Designing an antibody Fv against a GlnB-like protein

The target is nitrogen fixation nifHD region GlnB-like protein 2 from Methanobacterium ivanovii.

Target sequence (its residues carry no prefix): MKEIIAIIRPNKINRTKEVLDALGFSSMTANAVFGRGRQKAIVGEVTFAIQNKDLREEEGSMRYIPKRMISLVVPDEDASLVVESIMKVNKTGQIGDGKIFVCPIEDAVRVRTKESGEDAIL

Starting Fv (H: for heavy, L: for light, each chain numbered sequentially): VH: QVQLQQWGAGLLKPSETLSLTCAVYGGSFNSYPWSWIRQPPGKGLEWIGEINPGGRTNYNPSLKSRVTMSVDTSKNQFSLKVSSVTAADTAVYFCARRVRKKLLKFVWGKGTTVTVSS VL: QSVLTQPPSASGTPGQRVSISCSGSSSNIGKSPVWWYQQLPGTAPKLLIFLNDFRPSGVPDRFSGSKSGTSASLAISGLRSEDEADYYCAAADKSLKTGVFGTGTKVTVL

In silico complex, binder last:
């Protein structure tokens, strides 16, 4: 089993969810997160709701940028399809397209039924 | 890696019953639907039906009256029977697993050639 | 009996582009994504395109898919001798509650 963690642009989240649902991966976790990256190095606080001009960040500072994190666990044979699907939806060729992490998962257990392994994630 | 091994009689006479079995190794049996798909010589693929481990079946309407599928969860096996065969039932028969319910991606068995001749 | 209709054959010379049509209905291609398979002689079908136009890892980018309305198309650009195979489309059919396959297209490389 693999955990797929994708950190992507907020404006790509709905299309990414649609594609993954069409593949039958409706069981996923999605969170709003903030990423610190190489986009214009502006130092600032983590916020996506700042509307006060006096708190706007200046050029030359590091900045946290809003992103979306998606996490799902899939069988090994499905991992490449999921990765390719997320890549196709999210790739623009520009800085900020995001990253996908593929993490091995030793086991999974469904709390309600005690099913384990692949049976727990389907 | 899930692996499918299939067996059954490959030569039949008209009116006989085709019987094929598929054994599942190296994966979960209980979480997937299991399918039979056939391919007549020089023709396209034809989905025959599927069965889930609880025994619920869904058959191709054109074959439904002659098809019976079954599971043996204790052996991780599923089976196909096609009654009253004719020359039109000559095909390679594959057992297969869908990867997920919504996907048309399959893990395929190696196929069994079935010939119906008089 | 809801079968996706494909031309029985298509051909081209090396380097050419070959397109294979797949015609369905509102109960299958009209509501469901299209899948494409390549089948070499004596082997089980191999997934070539999923979700209309996505390629699995290991499938060359000269294979592309598209969908419009109740029809789909597979294109093979830069045709090579190893592309000589049978090609099938597939889709879920919401009315039959099952997968349906195309009639198949034999691609010949001249």
């Amino acid at each position: 089993m693999k955990e797929i963690i994708a950190i992507i642009r907020p404006n790509k989240i709905n299309r990414t969810k649609e594609v993954l649902d069409a593949l039958g991966f409706s069981s996923m976790t999605a969170n709003a997160v903030f990423g610190r990256g190489r986009q214009k190095a502006i130092v600032g606080e983590v916020t996506f709701a700042i509307q006060n001009k006096d708190l706007r960040e200046e050029e030359g500072s590091m900045r946290y940028i809003p992103k979306r994190m998606i996490s799902l666990v899939v069988p090994d044979e499905d991992a490449s399809l999921v990765v390719e699907s997320i890549m196709k939806v999210n790739k623009t060729g520009q800085i900020g397209d995001g990253k996908i992490f593929v993490c091995p998962i030793e086991d999974a257990v469904r709390v309600r039924t005690k099913e384990s392994g692949e049976d727990a994630i389907l | 890696q899930v692996q499918l091994q299939q067996w059954g009689a490959g030569l039949l006479k008209p009116s006989e019953t085709l019987s094929l079995t598929c054994a599942v190794y190296g994966g979960s049996f209980n979480s997937y639907p299991w399918s039979w798909i056939r391919q007549p010589p020089g023709k396209g693929l034809e989905w025959i039906g599927e069965i889930n481990p609880g025994g619920r079946t869904n058959y191709n309407p054109s074959l439904k009256s002659r098809v019976t599928m079954s599971v043996d969860t204790s052996k991780n096996q599923f089976s196909l029977k096609v009654s009253s065969v004719t020359a039109a039932d000559t095909a390679v028969y594959f057992c297969a697993r869908r990867v997920r319910k919504k996907l048309l991606k399959f893990v395929w068995g190696k196929g069994t050639t079935v010939t119906v001749s008089s | 009996q809801s079968v996706l209709t494909q031309p029985p054959s298509a051909s081209g010379t090396p380097g050419q582009r070959v397109s294979i049509s797949c015609s369905g209905s509102s109960s299958n291609i009209g509501k469901s994504p299209v899948w494409w398979y390549q089948q070499l002689p004596g082997t089980a079908p191999k997934l070539l395109i999923f979700l209309n136009d996505f390629r699995p890892s290991g499938v060359p980018d000269r294979f592309s898919g598209s969908k419009s309305g109740t029809s789909a198309s597979l294109a093979i650009s830069g045709l090579r001798s190893e592309d000589e195979a049978d090609y099938y489309c597939a889709a879920a059919d919401k009315s039959l509650k099952t997968g349906v396959f195309g009639t198949g297209t034999k691609v010949t490389v001249l």

All structures and binding outcomes described here are computed predictions, not measurements.

(1) The first mutant combines H:N30→S, H:P53→H and H:L103→V, and its predicted affinity is essentially unchanged. H:S30 makes a hydrogen bond to the target's D119 that the asparagine lacked, H:V103 rests against L23 as the leucine did, and neither residue at H:53 has a stable partner on the target. Elsewhere, new hydrogen bonds reach E77, E118 and the backbone of L23, while the salt bridge from H:K102 to D21 disappears. These gains and losses may simply cancel. The starting design remains the incumbent, the best design so far.

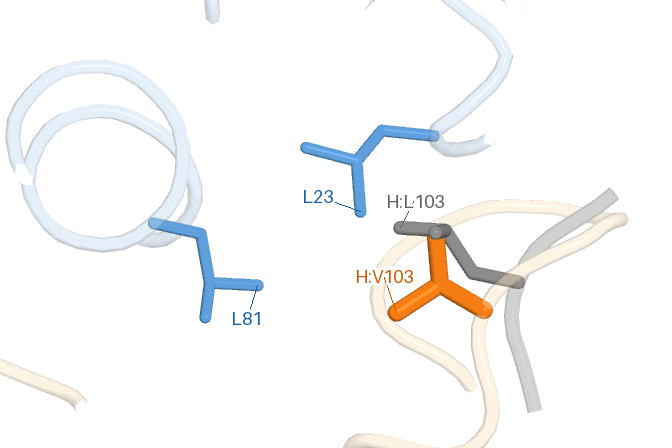
H:L103→V beside target residues L23 and L81, with the old side chain in gray, the new one in orange and the target's residues in blue. Throughout, dashed lines are the polar contacts of just the one model drawn; the text counts only contacts that most of the models share.

(2) With H:Y32→H, H:R100→A and L:L51→V, predicted affinity decreases. In the incumbent, H:Y32 hydrogen-bonds to E118 and leans on L122, H:R100 lies against G24 and F25 while bonding to the G24 backbone, and L:L51 touches L23. Shrinking all three at once may remove too much support, but the mutant cannot be placed reliably on the target, so its new contacts are unknown. It is set aside.

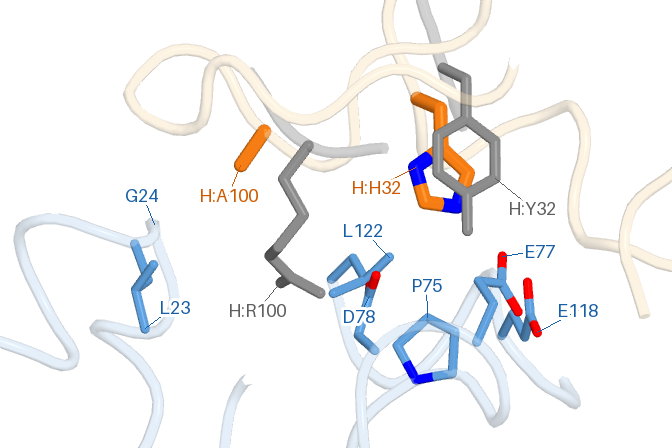
H:R100→A and H:Y32→H, with target residues including L23, G24, E118 and L122.

(3) Next come H:S31→Y, H:Y32→H and H:L103→V. Predicted affinity increases. The small serine at H:31, in the first heavy-chain loop, reached only D119 and L122. Tyrosine keeps touching both and exchanges the hydrogen bond to D119 for bonds to R110 and E115. H:H32 stays against L122 without the old bond to E118, H:V103 stays on L23, and H:R100 loses its bond to G24. The longer reach of H:Y31 is a plausible source of the gain, though it is not tested alone. All three substitutions enter the incumbent.

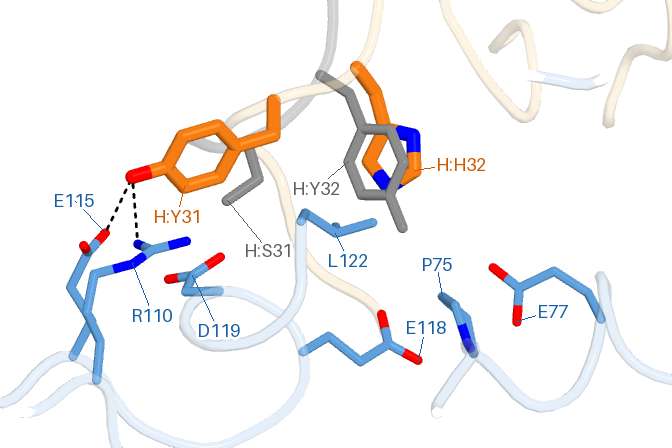
H:S31→Y and H:Y32→H near target residues R110, E115, E118, D119 and L122.

(4) Three substitutions in the third heavy-chain loop, H:V99→L, H:K102→H and H:K105→Y, increase predicted affinity. Where H:V99 only grazed D78, leucine settles against L23, F25 and L81. Tyrosine at H:105 joins it on L81, replacing a lysine that hardly reached E77. Histidine at H:102 gives up the lysine's contacts, including a salt bridge to D21. The binder also shifts: H:V2 and H:S28 engage E77, while H:S28 loses its hydrogen bond to D119 and H:Y31 loses those to R110 and E115. Covering the hydrophobic patch appears to be worth more than these polar links, perhaps because exposed polar groups are already well satisfied by water. This mutant becomes the incumbent.

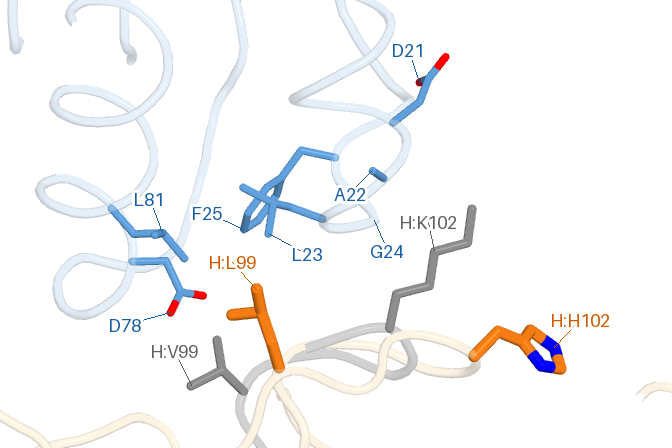
H:V99→L and H:K102→H, shown with target residues including D21, L23, F25, D78 and L81.

(5) This mutant carries H:L99→P, H:R100→A and L:F54→L, and predicted affinity decreases sharply. No trustworthy bound structure emerges. The replaced residues covered much of the site: H:L99 on L23, F25 and L81, H:R100 on G24, and L:F54 on V19, K88 and V89. Proline is a reasonable suspect, since it has less reach than leucine and restricts the loop's backbone, but its effect cannot be separated from the others. The incumbent stands.

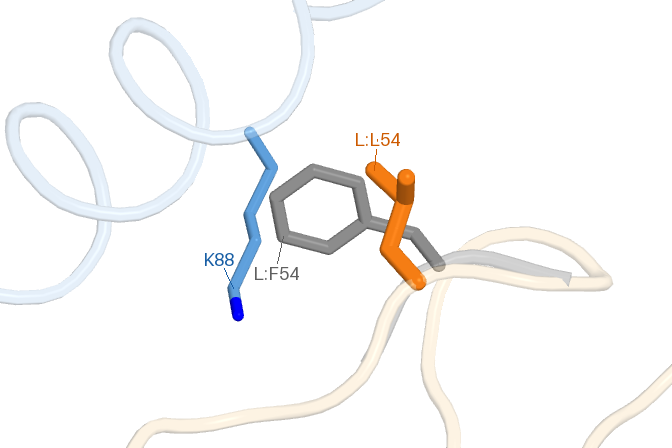
L:F54→L near the target's K88, with the old binder laid onto the new pose.

(6) When H:H32→Y, H:R98→Q and H:Y105→P are made together, predicted affinity decreases. Tyrosine at H:32 still touches E77 but moves its hydrogen bond from there to D78, and H:98 has no lasting target contact before or after. Proline at H:105 loses the contact with L81, and H:L99 comes away from both F25 and L81. New contacts do form, including H:Y31 on F25 and a salt bridge from H:R97 to E77, but they seem not to compensate for the poorer coverage of L81. None of the substitutions is kept.

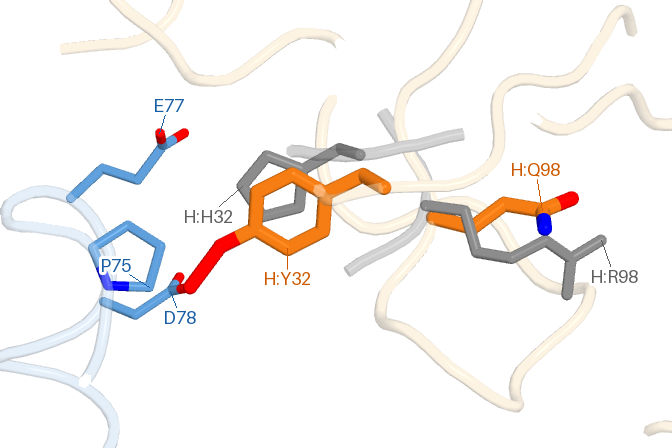
H:H32→Y and H:R98→Q with target residues P75, E77 and D78.

(7) The combination of H:N30→S, H:R100→A and L:L51→V increases predicted affinity. L:L51 lay along E18, V19 and A22 on a target helix, whereas the shorter valine sits on A22 and L23. H:S30 comes just within reach of E118, D119 and L122, and alanine at H:100 reduces the arginine's contact with G24 to a light touch. Around them, L:W35 gains L23, L:F54 gains R15, and H:H32 bonds to D78. Smaller side chains may let these neighbors fit more closely. Two of the substitutions also appeared in mutant 2, so their value probably depends on what surrounds them. All three are carried forward.

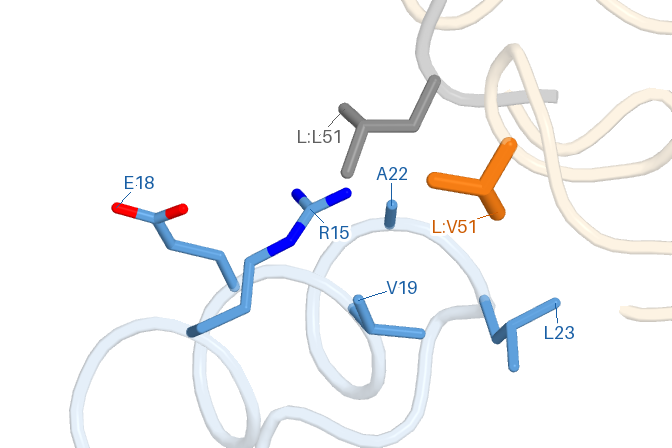
L:L51→V alongside target residues R15, E18, V19, A22 and L23.

(8) H:S30→F, H:V103→W and L:P56→D bring a large decrease in predicted affinity. In the incumbent, H:V103 rests on L23, while H:S30 only skims the target's C-terminal end and L:P56 only skims E84. Two bulky rings might crowd the interface, and an aspartate near E84 might be repelled by its like charge. Both ideas are conjecture, because the mutant's position on the target is uncertain. The incumbent is retained.

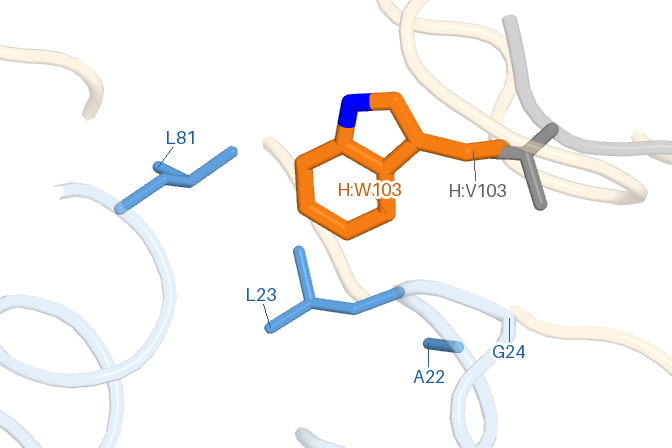
H:V103→W with target residues A22, L23, G24 and L81.

(9) For the pair H:P33→W and L:D53→E, predicted affinity increases. Neither proline nor tryptophan at H:33 holds a contact with the target, and glutamate at L:53 forms a salt bridge to R15 just as aspartate did. The only other change is the loss of the hydrogen bond from H:H32 to E77, so the contacts do not explain the gain. Both substitutions join the incumbent.

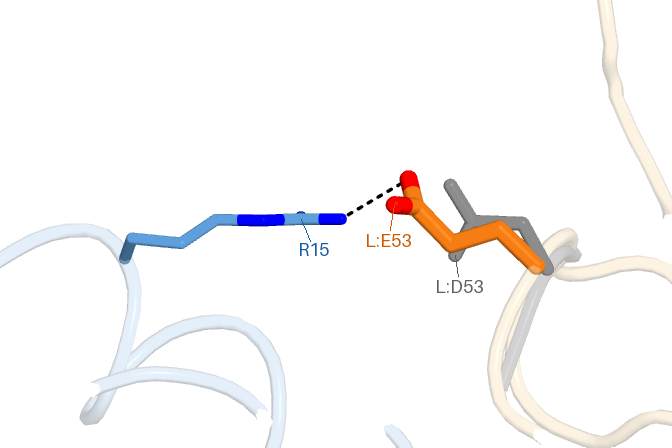
L:D53→E next to the target's R15.

(10) The next mutant has H:G27→L, H:Y31→L and H:A100→Y. Predicted affinity decreases steeply, although every new side chain finds a partner. H:L27 presses on E77, which glycine scarcely reached, and H:Y100 goes beyond alanine's faint contact to cover G24 and F25 and bond to D78. H:L31 keeps P75 and L122 but trades the hydrophobic I121 for the acidic E77 and E118, a poorer match for leucine. Meanwhile H:V2 leaves E77, H:S28 loses its bond to E118, and H:H32 switches from D78 to E77. The new contacts may be displacing better ones, and the mutant is dropped.

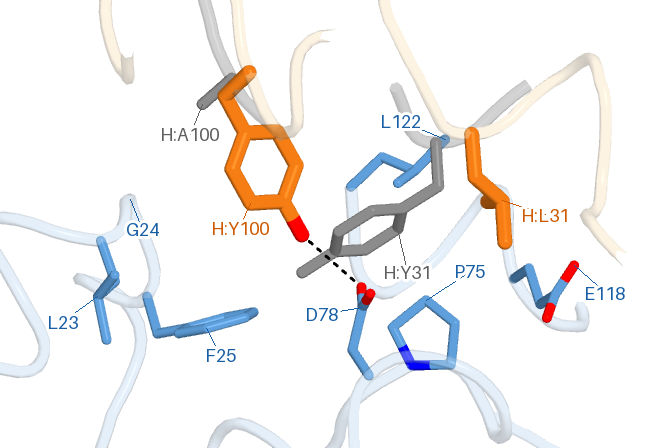
H:Y31→L and H:A100→Y among target residues including G24, F25, P75, D78 and L122.

(11) Substituting H:Y31→Q, H:A100→N and L:F50→L greatly decreases predicted affinity. Two aromatic rings are removed: H:Y31 from P75, I121 and L122, and the framework residue L:F50 from L23 and L81. H:A100 had only brushed G24. A polar glutamine and a smaller leucine would plausibly cover those nonpolar surfaces less well, but there is no dependable model of the complex to confirm it. Nothing is carried forward.

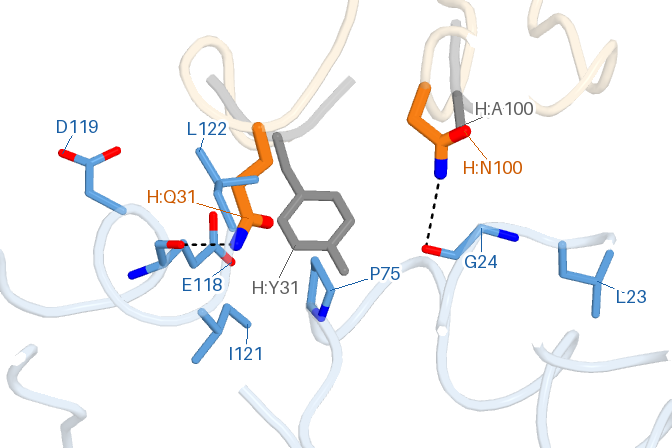
H:Y31→Q and H:A100→N, with target residues including G24, P75, I121 and L122.

(12) With H:Y31→F and H:L99→V, the result is a decrease in predicted affinity. Phenylalanine preserves the tyrosine's contacts with P75, I121 and L122, and H:H32 regains a bond to E77. Valine, one carbon shorter than leucine, holds on to F25 but no longer reaches L23 or L81. That points to H:99 as the likelier cause, in agreement with mutant 4, although a role for the missing tyrosine hydroxyl cannot be excluded. The incumbent keeps H:Y31 and H:L99.

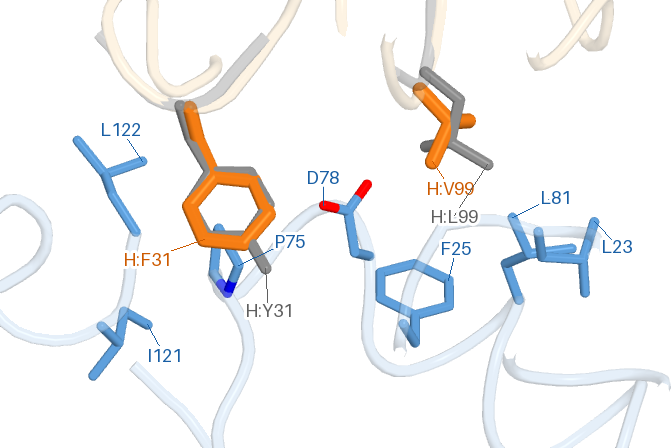
H:Y31→F and H:L99→V near target residues L23, F25, P75, L81, I121 and L122.

(13) H:S28→W, H:Y31→I and H:L99→D are tried together, and predicted affinity decreases by a wide margin. The prediction settles on no convincing arrangement, leaving only the old contacts as a guide. H:S28 fitted against P75 and hydrogen-bonded to E77 and E118, a role that tryptophan may be too large to fill. Isoleucine removes the ring that lay on P75, I121 and L122. Aspartate at H:99 would put a charge against L23, F25 and L81, where shedding its water is likely to be costly. The incumbent is unchanged.

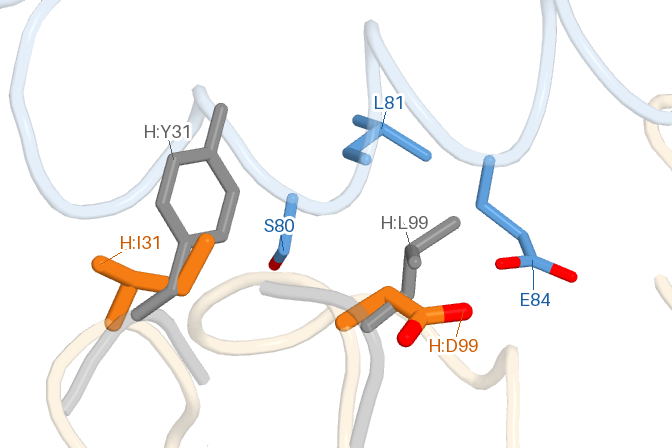
H:L99→D and H:Y31→I with target residues S80, L81 and E84, the old binder being laid onto the new pose.

(14) After H:R56→S and L:F54→L, predicted affinity stays about level. H:56 has no consistent target contact in either form. Leucine at L:54 keeps V19 but lets go of K88 and V89, while H:Y31 picks up F25. The ring at L:54 thus seems dispensable here, which suggests that its loss was not the main problem in mutant 5. With no clear gain, the incumbent stays.

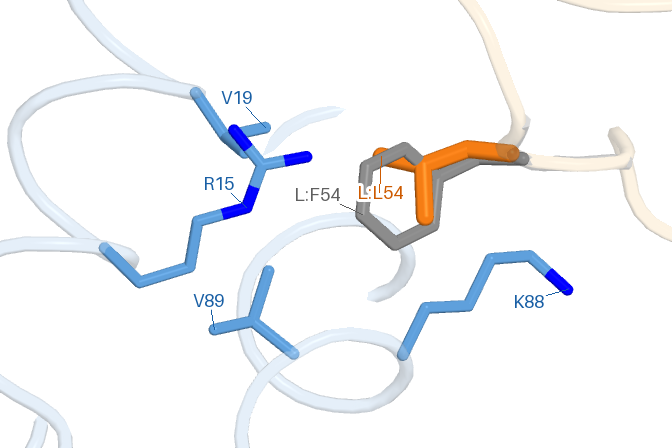
L:F54→L beside target residues R15, V19, K88 and V89.

The best design overall is mutant 9, which accumulates the substitutions of mutants 3, 4, 7 and 9. Its predicted affinity is far higher than that of the starting design, and its interface is modelled with confidence.

Final Fv: VH: QVQLQQWGAGLLKPSETLSLTCAVYGGSFSYHWWSWIRQPPGKGLEWIGEINPGGRTNYNPSLKSRVTMSVDTSKNQFSLKVSSVTAADTAVYFCARRLAKHVLYFVWGKGTTVTVSS VL: QSVLTQPPSASGTPGQRVSISCSGSSSNIGKSPVWWYQQLPGTAPKLLIFVNEFRPSGVPDRFSGSKSGTSASLAISGLRSEDEADYYCAAADKSLKTGVFGTGTKVTVL

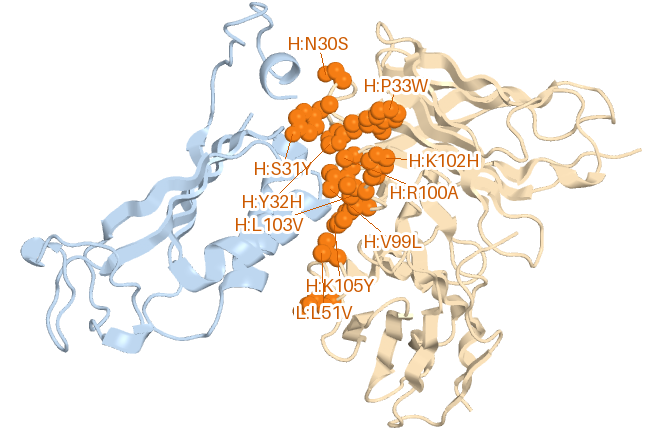
The whole final complex, with the target in pale blue, the binder in pale orange and the side chains that differ from the start as orange spheres.

Because every mutant changes several residues, the lessons for single positions are inferences. Above all, the predictions favor covering the target's hydrophobic patch of L23, F25 and L81. Leucine at H:99 spans all three, supported by aromatic rings at H:Y105, L:F50 and L:W35 and by compact valines at H:103 and L:51. A second nonpolar surface, formed by P75, I121 and L122, appears best served by tyrosine at H:31. At L:54, either phenylalanine or leucine can cover V19.

Around these patches, the predictions favor polar partners for the target's charges: a small hydrogen-bonding serine at H:28 for E77 and E118, H:H32 and the positive H:R97 for D78, and an acidic side chain at L:53 for R15. They disfavor designs with a shorter or charged residue at H:99, proline at H:99 or H:105, or replacements for H:Y31 and L:F50. Adding bulk at H:27, H:28, H:30 or H:103, or enlarging H:A100, also accompanies lower predicted affinity. Extra contacts seem to help only when the existing hydrophobic fit and its polar rim are preserved or traded for better hydrophobic coverage.